Mutating a minibinder against the FAD assembly factor SdhE

The target was the FAD assembly factor SdhE from an unclassified Sandarakinorhabdus, possibly just one domain of it. The site was a mostly helical surface with adjoining loops, and the binder was a 71-residue minibinder. All structures and binding effects described here were predicted by computation, and none was measured.

Target sequence: MSHDHRLRRLNFRAWHRGTKEADLLIGGFATRYAAGWNDAELRWFEAILDEQDVDVMGWAFGTIAVPPAFQGPLMDDLKKLDYVAVAMR

Starting binder: SRERRRFERALDELEREVENDPSLSPSTKRPVFRIIRFFRKQAKTMEDNNFDVLFRLLRLLRFLLRRRRRR

A model of the two together, with the target as the first chain:
């Protein structure tokens, strides 16, 4: 599977979470950041997509402690929430 | 607008609840206050048809705070 094909699949998964708020947060994050990701970063995000949306959103809001496996620069970006404003436009 | 004022009032209420809640540590309160500031900024420029989304995000935040209190 090509890098572009993998990104399109990830973006589709990110925007089809089943609630508007999860779509905006997770989908908006992918739309904002995913084009620049390397293979390790893509694997990180694929793992995020396998987690419960309530947990992912709690990590992003800072109301739930982030498991060590998910800590790092991409989690820092997820916590910025700046991509949510863009997605709402 | 009516929706903007409704949302701003909901934020004021949440801010007071969090500020006055002795069960919440400063490490929990700080990110919540940051999120409230983010919501206030969004509400200032948001068109009325998008406030449903802001209310959904606010309800999610409240749910997550309640879940944390229960352990």
């Amino acid at each position: 599977m090509s890098h572009d094909h993998r990104l399109r699949r990830l973006n589709f998964r990110a925007w089809h979470r089943g609630t508007k708020e999860a779509d905006l947060l997770i989908g908006g994050f992918a739309t904002r950041y995913a084009a620049g990701w390397n293979d390790a970063e893509l694997r990180w995000f694929e793992a995020i997509l396998d987690e419960q949306d309530v947990d992912v959103m709690g990590w992003a809001f800072g109301t739930i402690a982030v498991p060590p496996a998910f800590q790092g620069p991409l989690m820092d970006d997820l916590k910025k929430l700046d991509y949510v404003a863009v997605a709402m436009r | 607008s009516r929706e903007r004022r409704r949302f701003e009032r909901a934020l004021d209420e949440l801010e007071r609840e969090v500020e006055n809640d002795p069960s919440l540590s400063p490490s929990t309160k700080r990110p919540v206050f940051r999120i409230i500031r983010f919501f206030r900024k969004q509400a200032k420029t948001m068109e009325d048809n998008n406030f449903d989304v802001l209310f959904r995000l606010l309800r999610l935040l409240r749910f997550l705070l309640r879940r944390r209190r229960r352990r």

Step 1 was Leu54→Lys in binder helix 3, where leucine rested against target Met88. The design ranked worse, so the starting sequence remained the current lead. The lysine could not be placed reliably, and a charged group was probably a poor substitute for a hydrophobic contact with methionine.

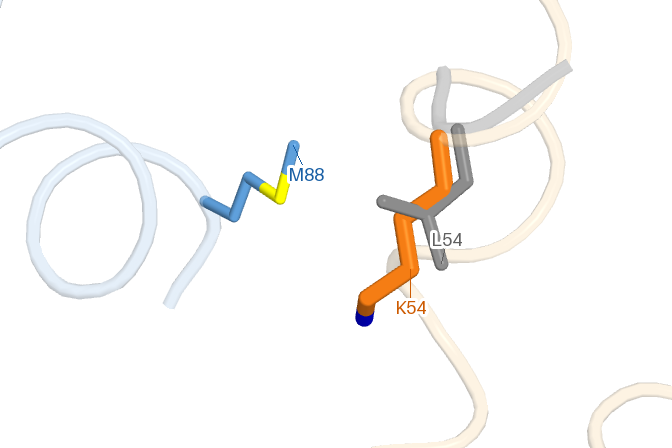
Leu54→Lys, with the old side chain in gray, the new one in orange and target Met88 in blue. Throughout, dashed lines are the polar contacts of just the one model drawn; the text counts only contacts that most of the models share.

Step 2, Met46→Lys, changed a binder loop residue that also lay against target Met88. Predicted binding was about the same, and the mutation was not kept. Lysine hydrogen-bonded to the backbone of target Ala85, while binder Leu64 and Leu65 reached target Thr63, perhaps offsetting the lost contact.

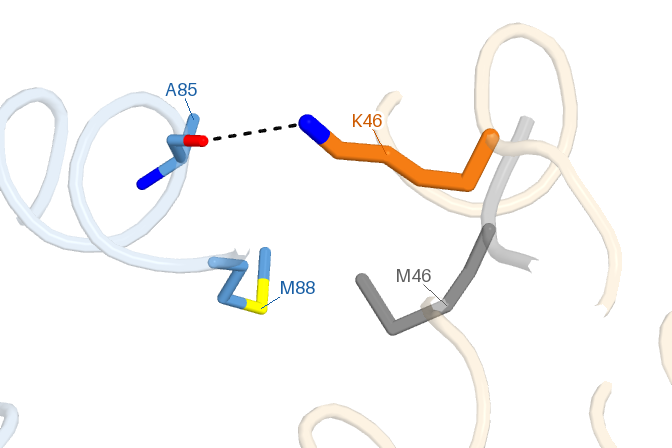
Met46→Lys with target Ala85 and Met88.

In step 3, Arg68→Thr replaced a helix 3 arginine that hydrogen-bonded to the backbone of target Thr63. The ranking hardly moved, and arginine stayed. Threonine only grazed Thr63, which suggested that the bond had contributed little.

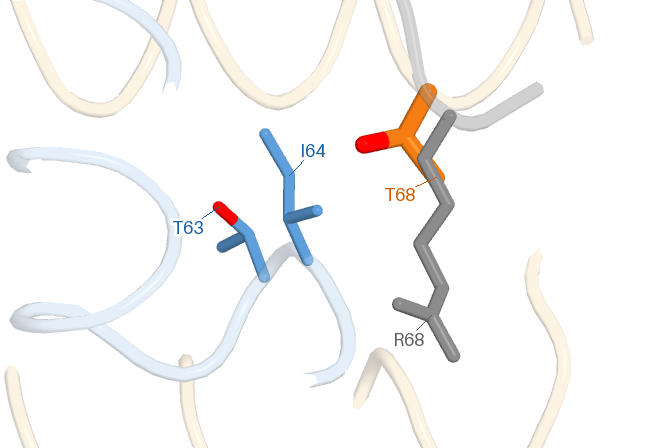
Arg68→Thr with target Thr63 and Ile64.

Step 4 was Pro31→Asn in helix 2, where proline sat against target Gly62. This gave a large predicted gain and became the current lead. Asparagine kept the contact and hydrogen-bonded to the Gly62 backbone. Elsewhere, binder Ile35 met target Leu81, and binder Leu64 and Leu65 met target Thr63. Proline lacks the backbone NH that a helix uses for hydrogen bonding, so its removal may have mattered apart from the new bond.

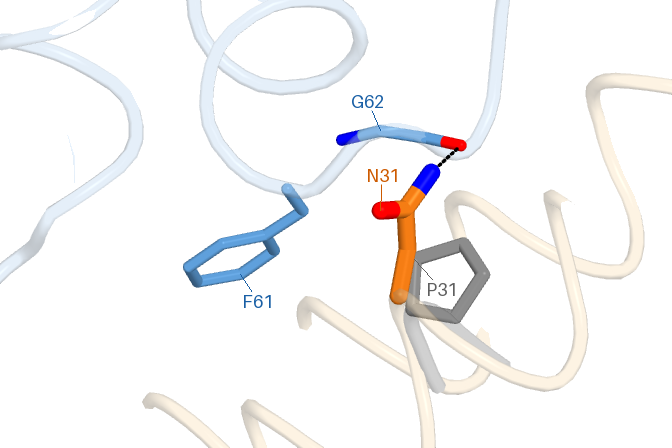
Pro31→Asn with target Phe61 and Gly62.

Step 5, Asn50→Glu, altered a helix 3 residue that only brushed target Met88. The modelled interaction got weaker, and the mutation was dropped. Glutamate had no consistent contact with the target, but so little was lost that the contacts did not explain the result.

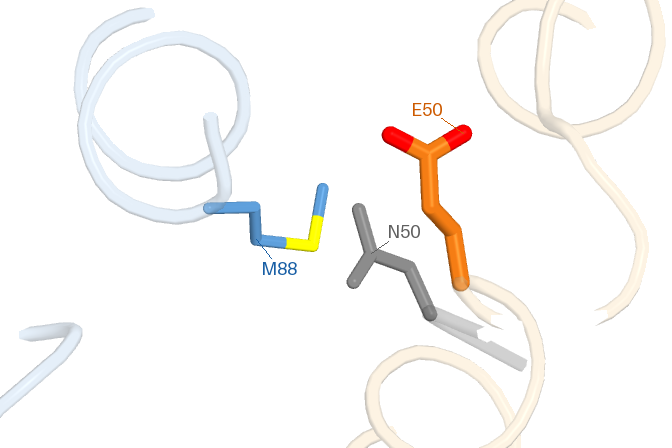
Asn50→Glu with target Met88.

Step 6 combined Thr28→Leu + Asn31→Tyr + Arg56→Asn. In helix 2, Thr28 grazed target Gly62 and Asn31 bonded to its backbone. In helix 3, Arg56 lay against target Lys20 and Glu21, forming a salt bridge with the latter. The variant was predicted to bind much more weakly and was discarded. Leu28 and Tyr31 made only glancing contacts, and Asn56 touched Glu21 without a salt bridge. The lost charge pair or the bulk of tyrosine could have been responsible, but neither was isolated.

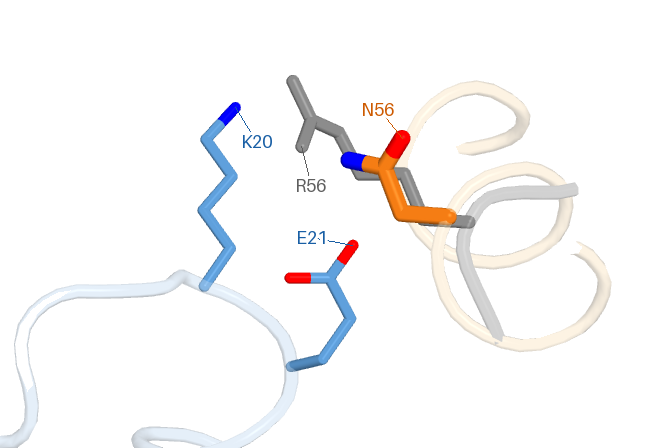
Arg56→Asn with target Lys20 and Glu21.

Step 7 tried Asn50→Gln, again at the residue brushing target Met88. There was no real predicted change, so the current lead stood. Glutamine just reached target Met88 and Arg89, probably too lightly to matter.

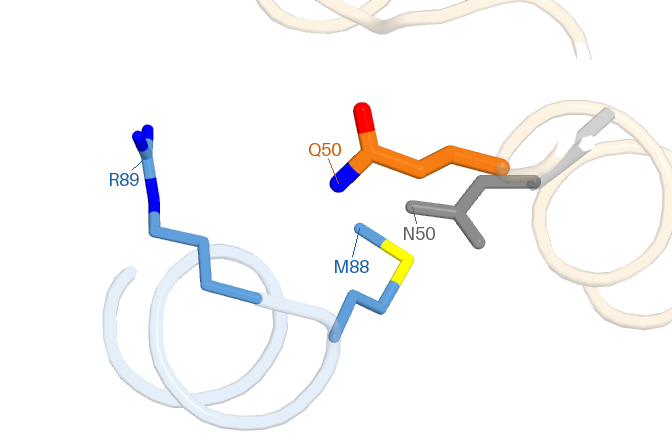
Asn50→Gln with target Met88 and Arg89.

In step 8, Thr28→Gln lengthened the side chain that grazed target Gly62. It ranked about the same and was not carried forward. Glutamine hydrogen-bonded to the backbone of target Thr63, but a bond at the edge of an interface may do little more than replace one with water.

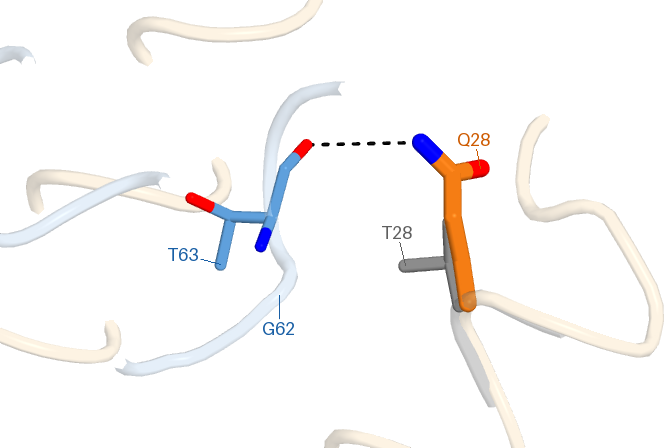
Thr28→Gln with target Gly62 and Thr63.

Step 9 was Phe38→Trp in helix 2, where phenylalanine leaned on target Leu81. The design was predicted to bind more tightly and became the current lead. Tryptophan kept that contact, reached target Val84 and hydrogen-bonded to the Leu81 backbone. Its indole likely suited this patch by offering both a broad hydrophobic face and an NH donor.

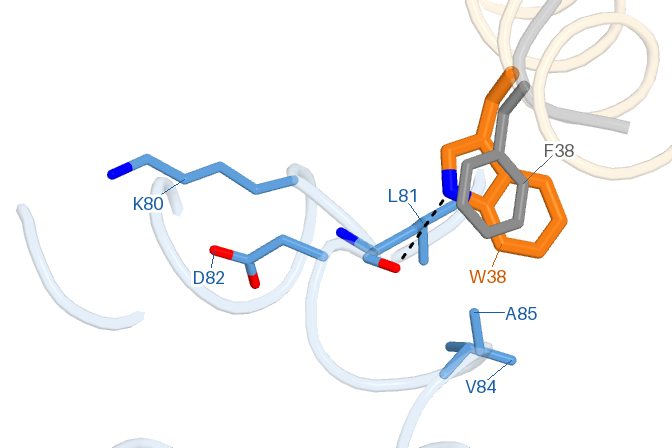
Phe38→Trp with target Lys80, Leu81, Asp82, Val84 and Ala85.

Step 10 brought Ile35→Val + Asn50→Glu + Val53→Asp. Ile35 in helix 2 contacted target Phe61, while in helix 3 Val53 rested on target Met88 and Asn50 brushed it. The modelled interaction got stronger, and all three mutations entered the current lead. Val35 contacted target Phe61 and Leu81, Glu50 grazed target Arg89, and Asp53 formed a salt bridge with target Lys20 while lying against target Leu24 and Met88. Binder Met46 gained contact with target Ala85 and binder Leu57 with target Met88, although binder Arg56 lost its salt bridge. The new charge pair was a plausible contributor, especially as Glu50 alone had ranked worse, but the credit belonged to the set.

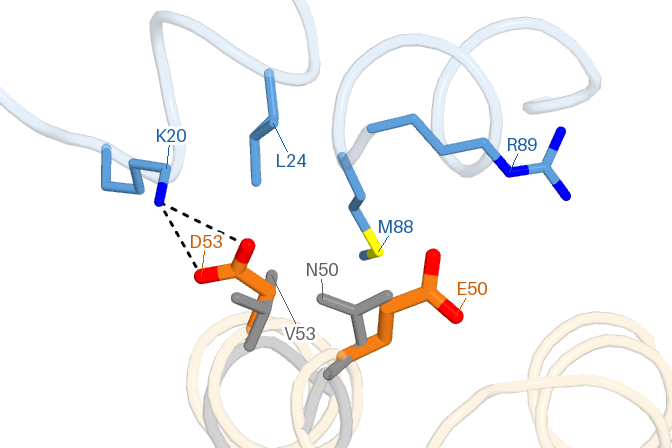
Val53→Asp + Asn50→Glu with target Lys20, Leu24, Met88 and Arg89.

Step 11 was Trp38→Tyr + Asp53→Ile + Leu60→Glu. Trp38 had covered target Leu81 and Val84, Asp53 had paired with target Lys20, and Leu60 in helix 3 had nestled among target Glu21, Met57 and Phe61. The result was a large predicted loss, and the set was rejected. Tyr38 bonded to the backbone of target Leu81 and Ala85 but lost Val84, Ile53 kept its neighbours without the salt bridge, and Glu60 retained only Met57. Binder Met46, Leu54 and Leu57 also lost contacts around target Ala85 and Met88. A likely cause, though not isolated, was placing a negative charge at position 60, in a hydrophobic patch beside target Glu21.

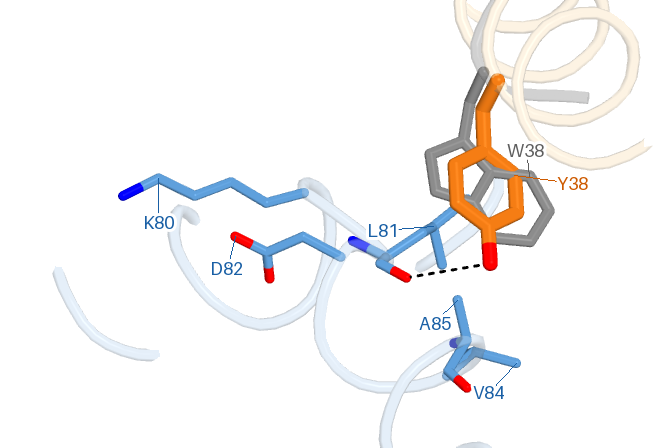
Trp38→Tyr with target Lys80, Leu81, Asp82, Val84 and Ala85.

Step 12, Trp38→Phe + Glu50→Gln + Asp53→Met, changed the residues that respectively bonded to target Leu81, grazed target Arg89 and paired with target Lys20. Predicted binding stayed roughly level, and the current lead was retained. Phe38 covered target Leu81 and Val84 without a hydrogen bond, Gln50 brushed target Met88, and Met53 lay against target Lys20, Leu24 and Met88. Binder Arg56 regained its salt bridge with target Glu21, which may have helped compensate for the lost bonds.

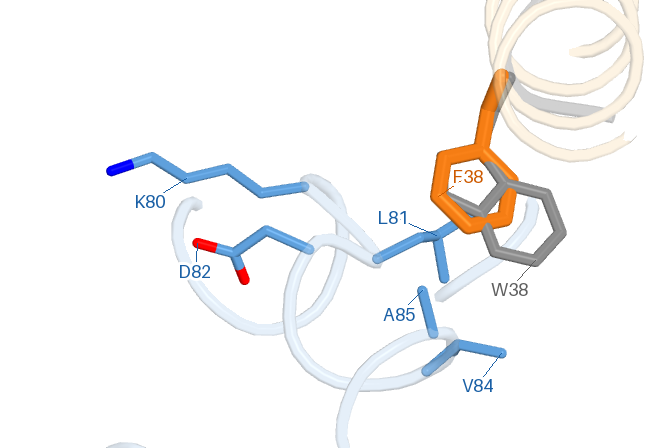
Trp38→Phe with target Lys80, Leu81, Asp82, Val84 and Ala85.

In step 13, Asn31→Ser shortened the residue bonded to the backbone of target Gly62. It was expected neither to help nor to hurt, and asparagine stayed. Serine touched Gly62 without the hydrogen bond, suggesting that the predicted gain in step 4 owed more to removing proline than to that bond.

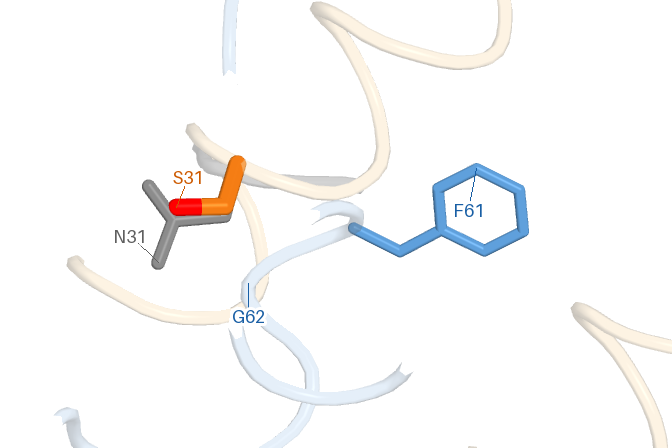
Asn31→Ser with target Phe61 and Gly62.

Step 14 was Glu50→Val, where glutamate only skimmed target Arg89. The modelled interaction was essentially unchanged, so valine was not adopted. It made faint contact with target Met88, apparently too little for its hydrophobicity to count.

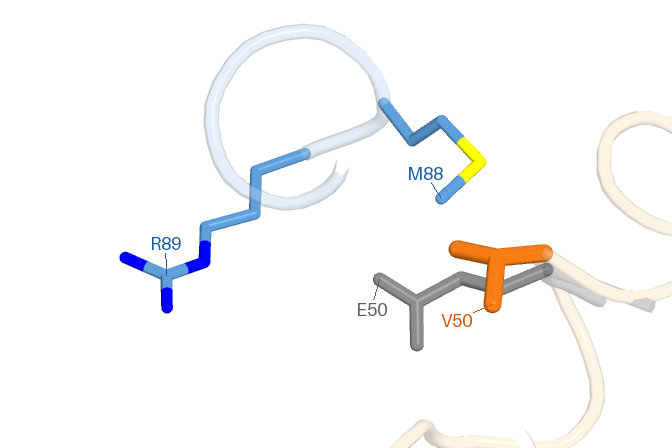
Glu50→Val with target Met88 and Arg89.

Step 15 applied Leu54→Lys to the current lead, in which leucine still rested on target Met88. It ranked far worse and was discarded. Lysine only grazed target Val84 and Ala85, and binder Met46 lost its contacts with target Ala85 and Met88. Leucine therefore seemed to support a small hydrophobic cluster that included the binder loop.

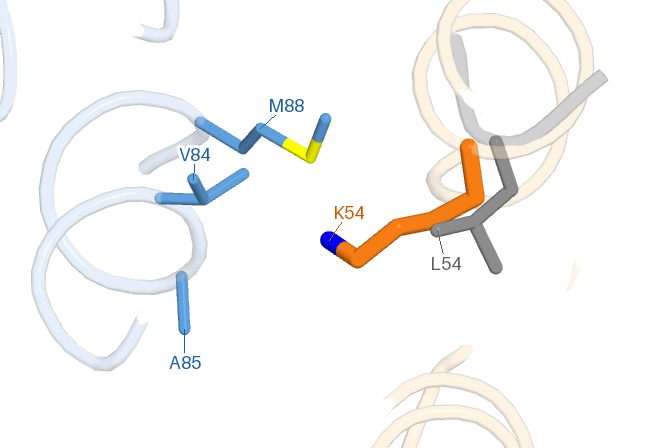
Leu54→Lys with target Val84, Ala85 and Met88.

Step 16 combined Asp53→Met + Leu54→Gln + Leu65→Gln in helix 3, where the old residues engaged target Lys20, Met88 and Thr63 respectively. The set was expected to hurt and was not kept. Met53 touched the same residues as in step 12, but both glutamines made only marginal contact. Binder Met46 lost target Ala85 and binder Leu57 shifted from target Met88 to Leu24, while binder Arg34 bonded to the backbone of target Phe61 and binder Arg56 regained its salt bridge. Since Met53 had been tolerated in another combination, the lost leucines were the likelier cause, particularly Leu54 given the lysine results.

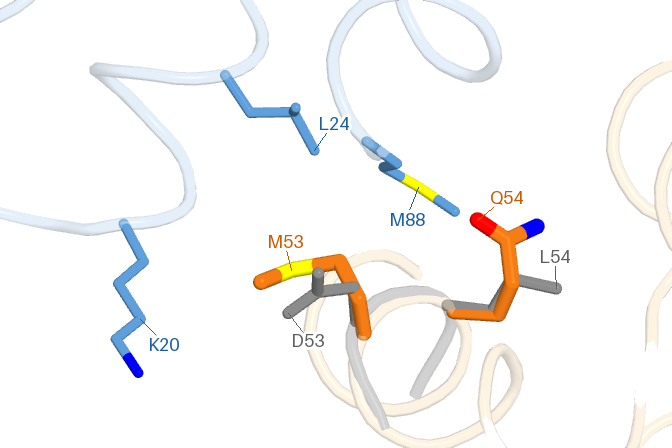
Asp53→Met + Leu54→Gln with target Lys20, Leu24 and Met88.

Step 17, Glu50→Asp, shortened the acidic side chain that skimmed target Arg89. The ranking was much the same, and glutamate stayed. Aspartate had no lasting target contact and binder Met46 lost touch with target Ala85, so neither contact appeared to carry much weight.

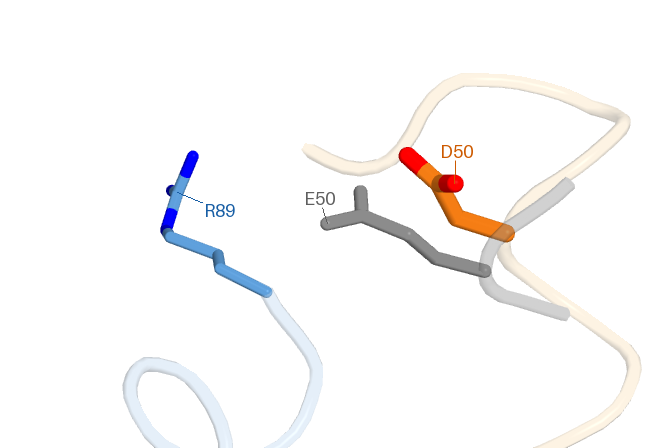
Glu50→Asp with target Arg89.

The best design overall was the one from step 10, carrying Pro31→Asn + Ile35→Val + Phe38→Trp + Asn50→Glu + Val53→Asp. It ranked far better than the starting binder, and its interface was predicted with confidence.

Final binder: SRERRRFERALDELEREVENDPSLSPSTKRNVFRVIRWFRKQAKTMEDNEFDDLFRLLRLLRFLLRRRRRR

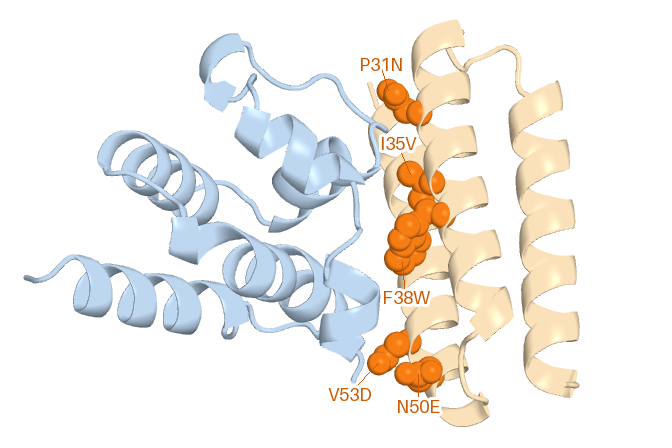
The whole final complex, with the target in pale blue, the binder in pale orange and side chains that differ from the start as orange spheres.

Taken together, the predictions favored hydrophobic side chains along binder helix 3. Leu54, with Leu57 and the loop residue Met46, covered target Met88. Binder Leu60, Leu61 and Leu64 gathered around target Phe61, with Leu60 and Leu64 also reaching target Met57. Salt bridges flanked these patches, from binder Asp53 to target Lys20 and from binder Arg67 to target Asp55, although methionine at 53 was tolerated in one combination and Arg67 was never varied.

In helix 2, the predictions favored a small polar residue such as asparagine or serine at position 31, against target Gly62. The best design had an aliphatic residue at 35, by target Phe61, and an aromatic at 38, over target Leu81 and Val84, where tryptophan ranked better than phenylalanine in a direct comparison. Binder positions 28, 50 and 68 gave no predicted gain when mutated alone, and an extra hydrogen bond was no guarantee of one. The predictions most clearly disfavored proline at 31 and lysine at 54. On the weaker evidence of combined mutations, they also argued against glutamine at 54, glutamate at 60, and tyrosine at 31 together with asparagine at 56.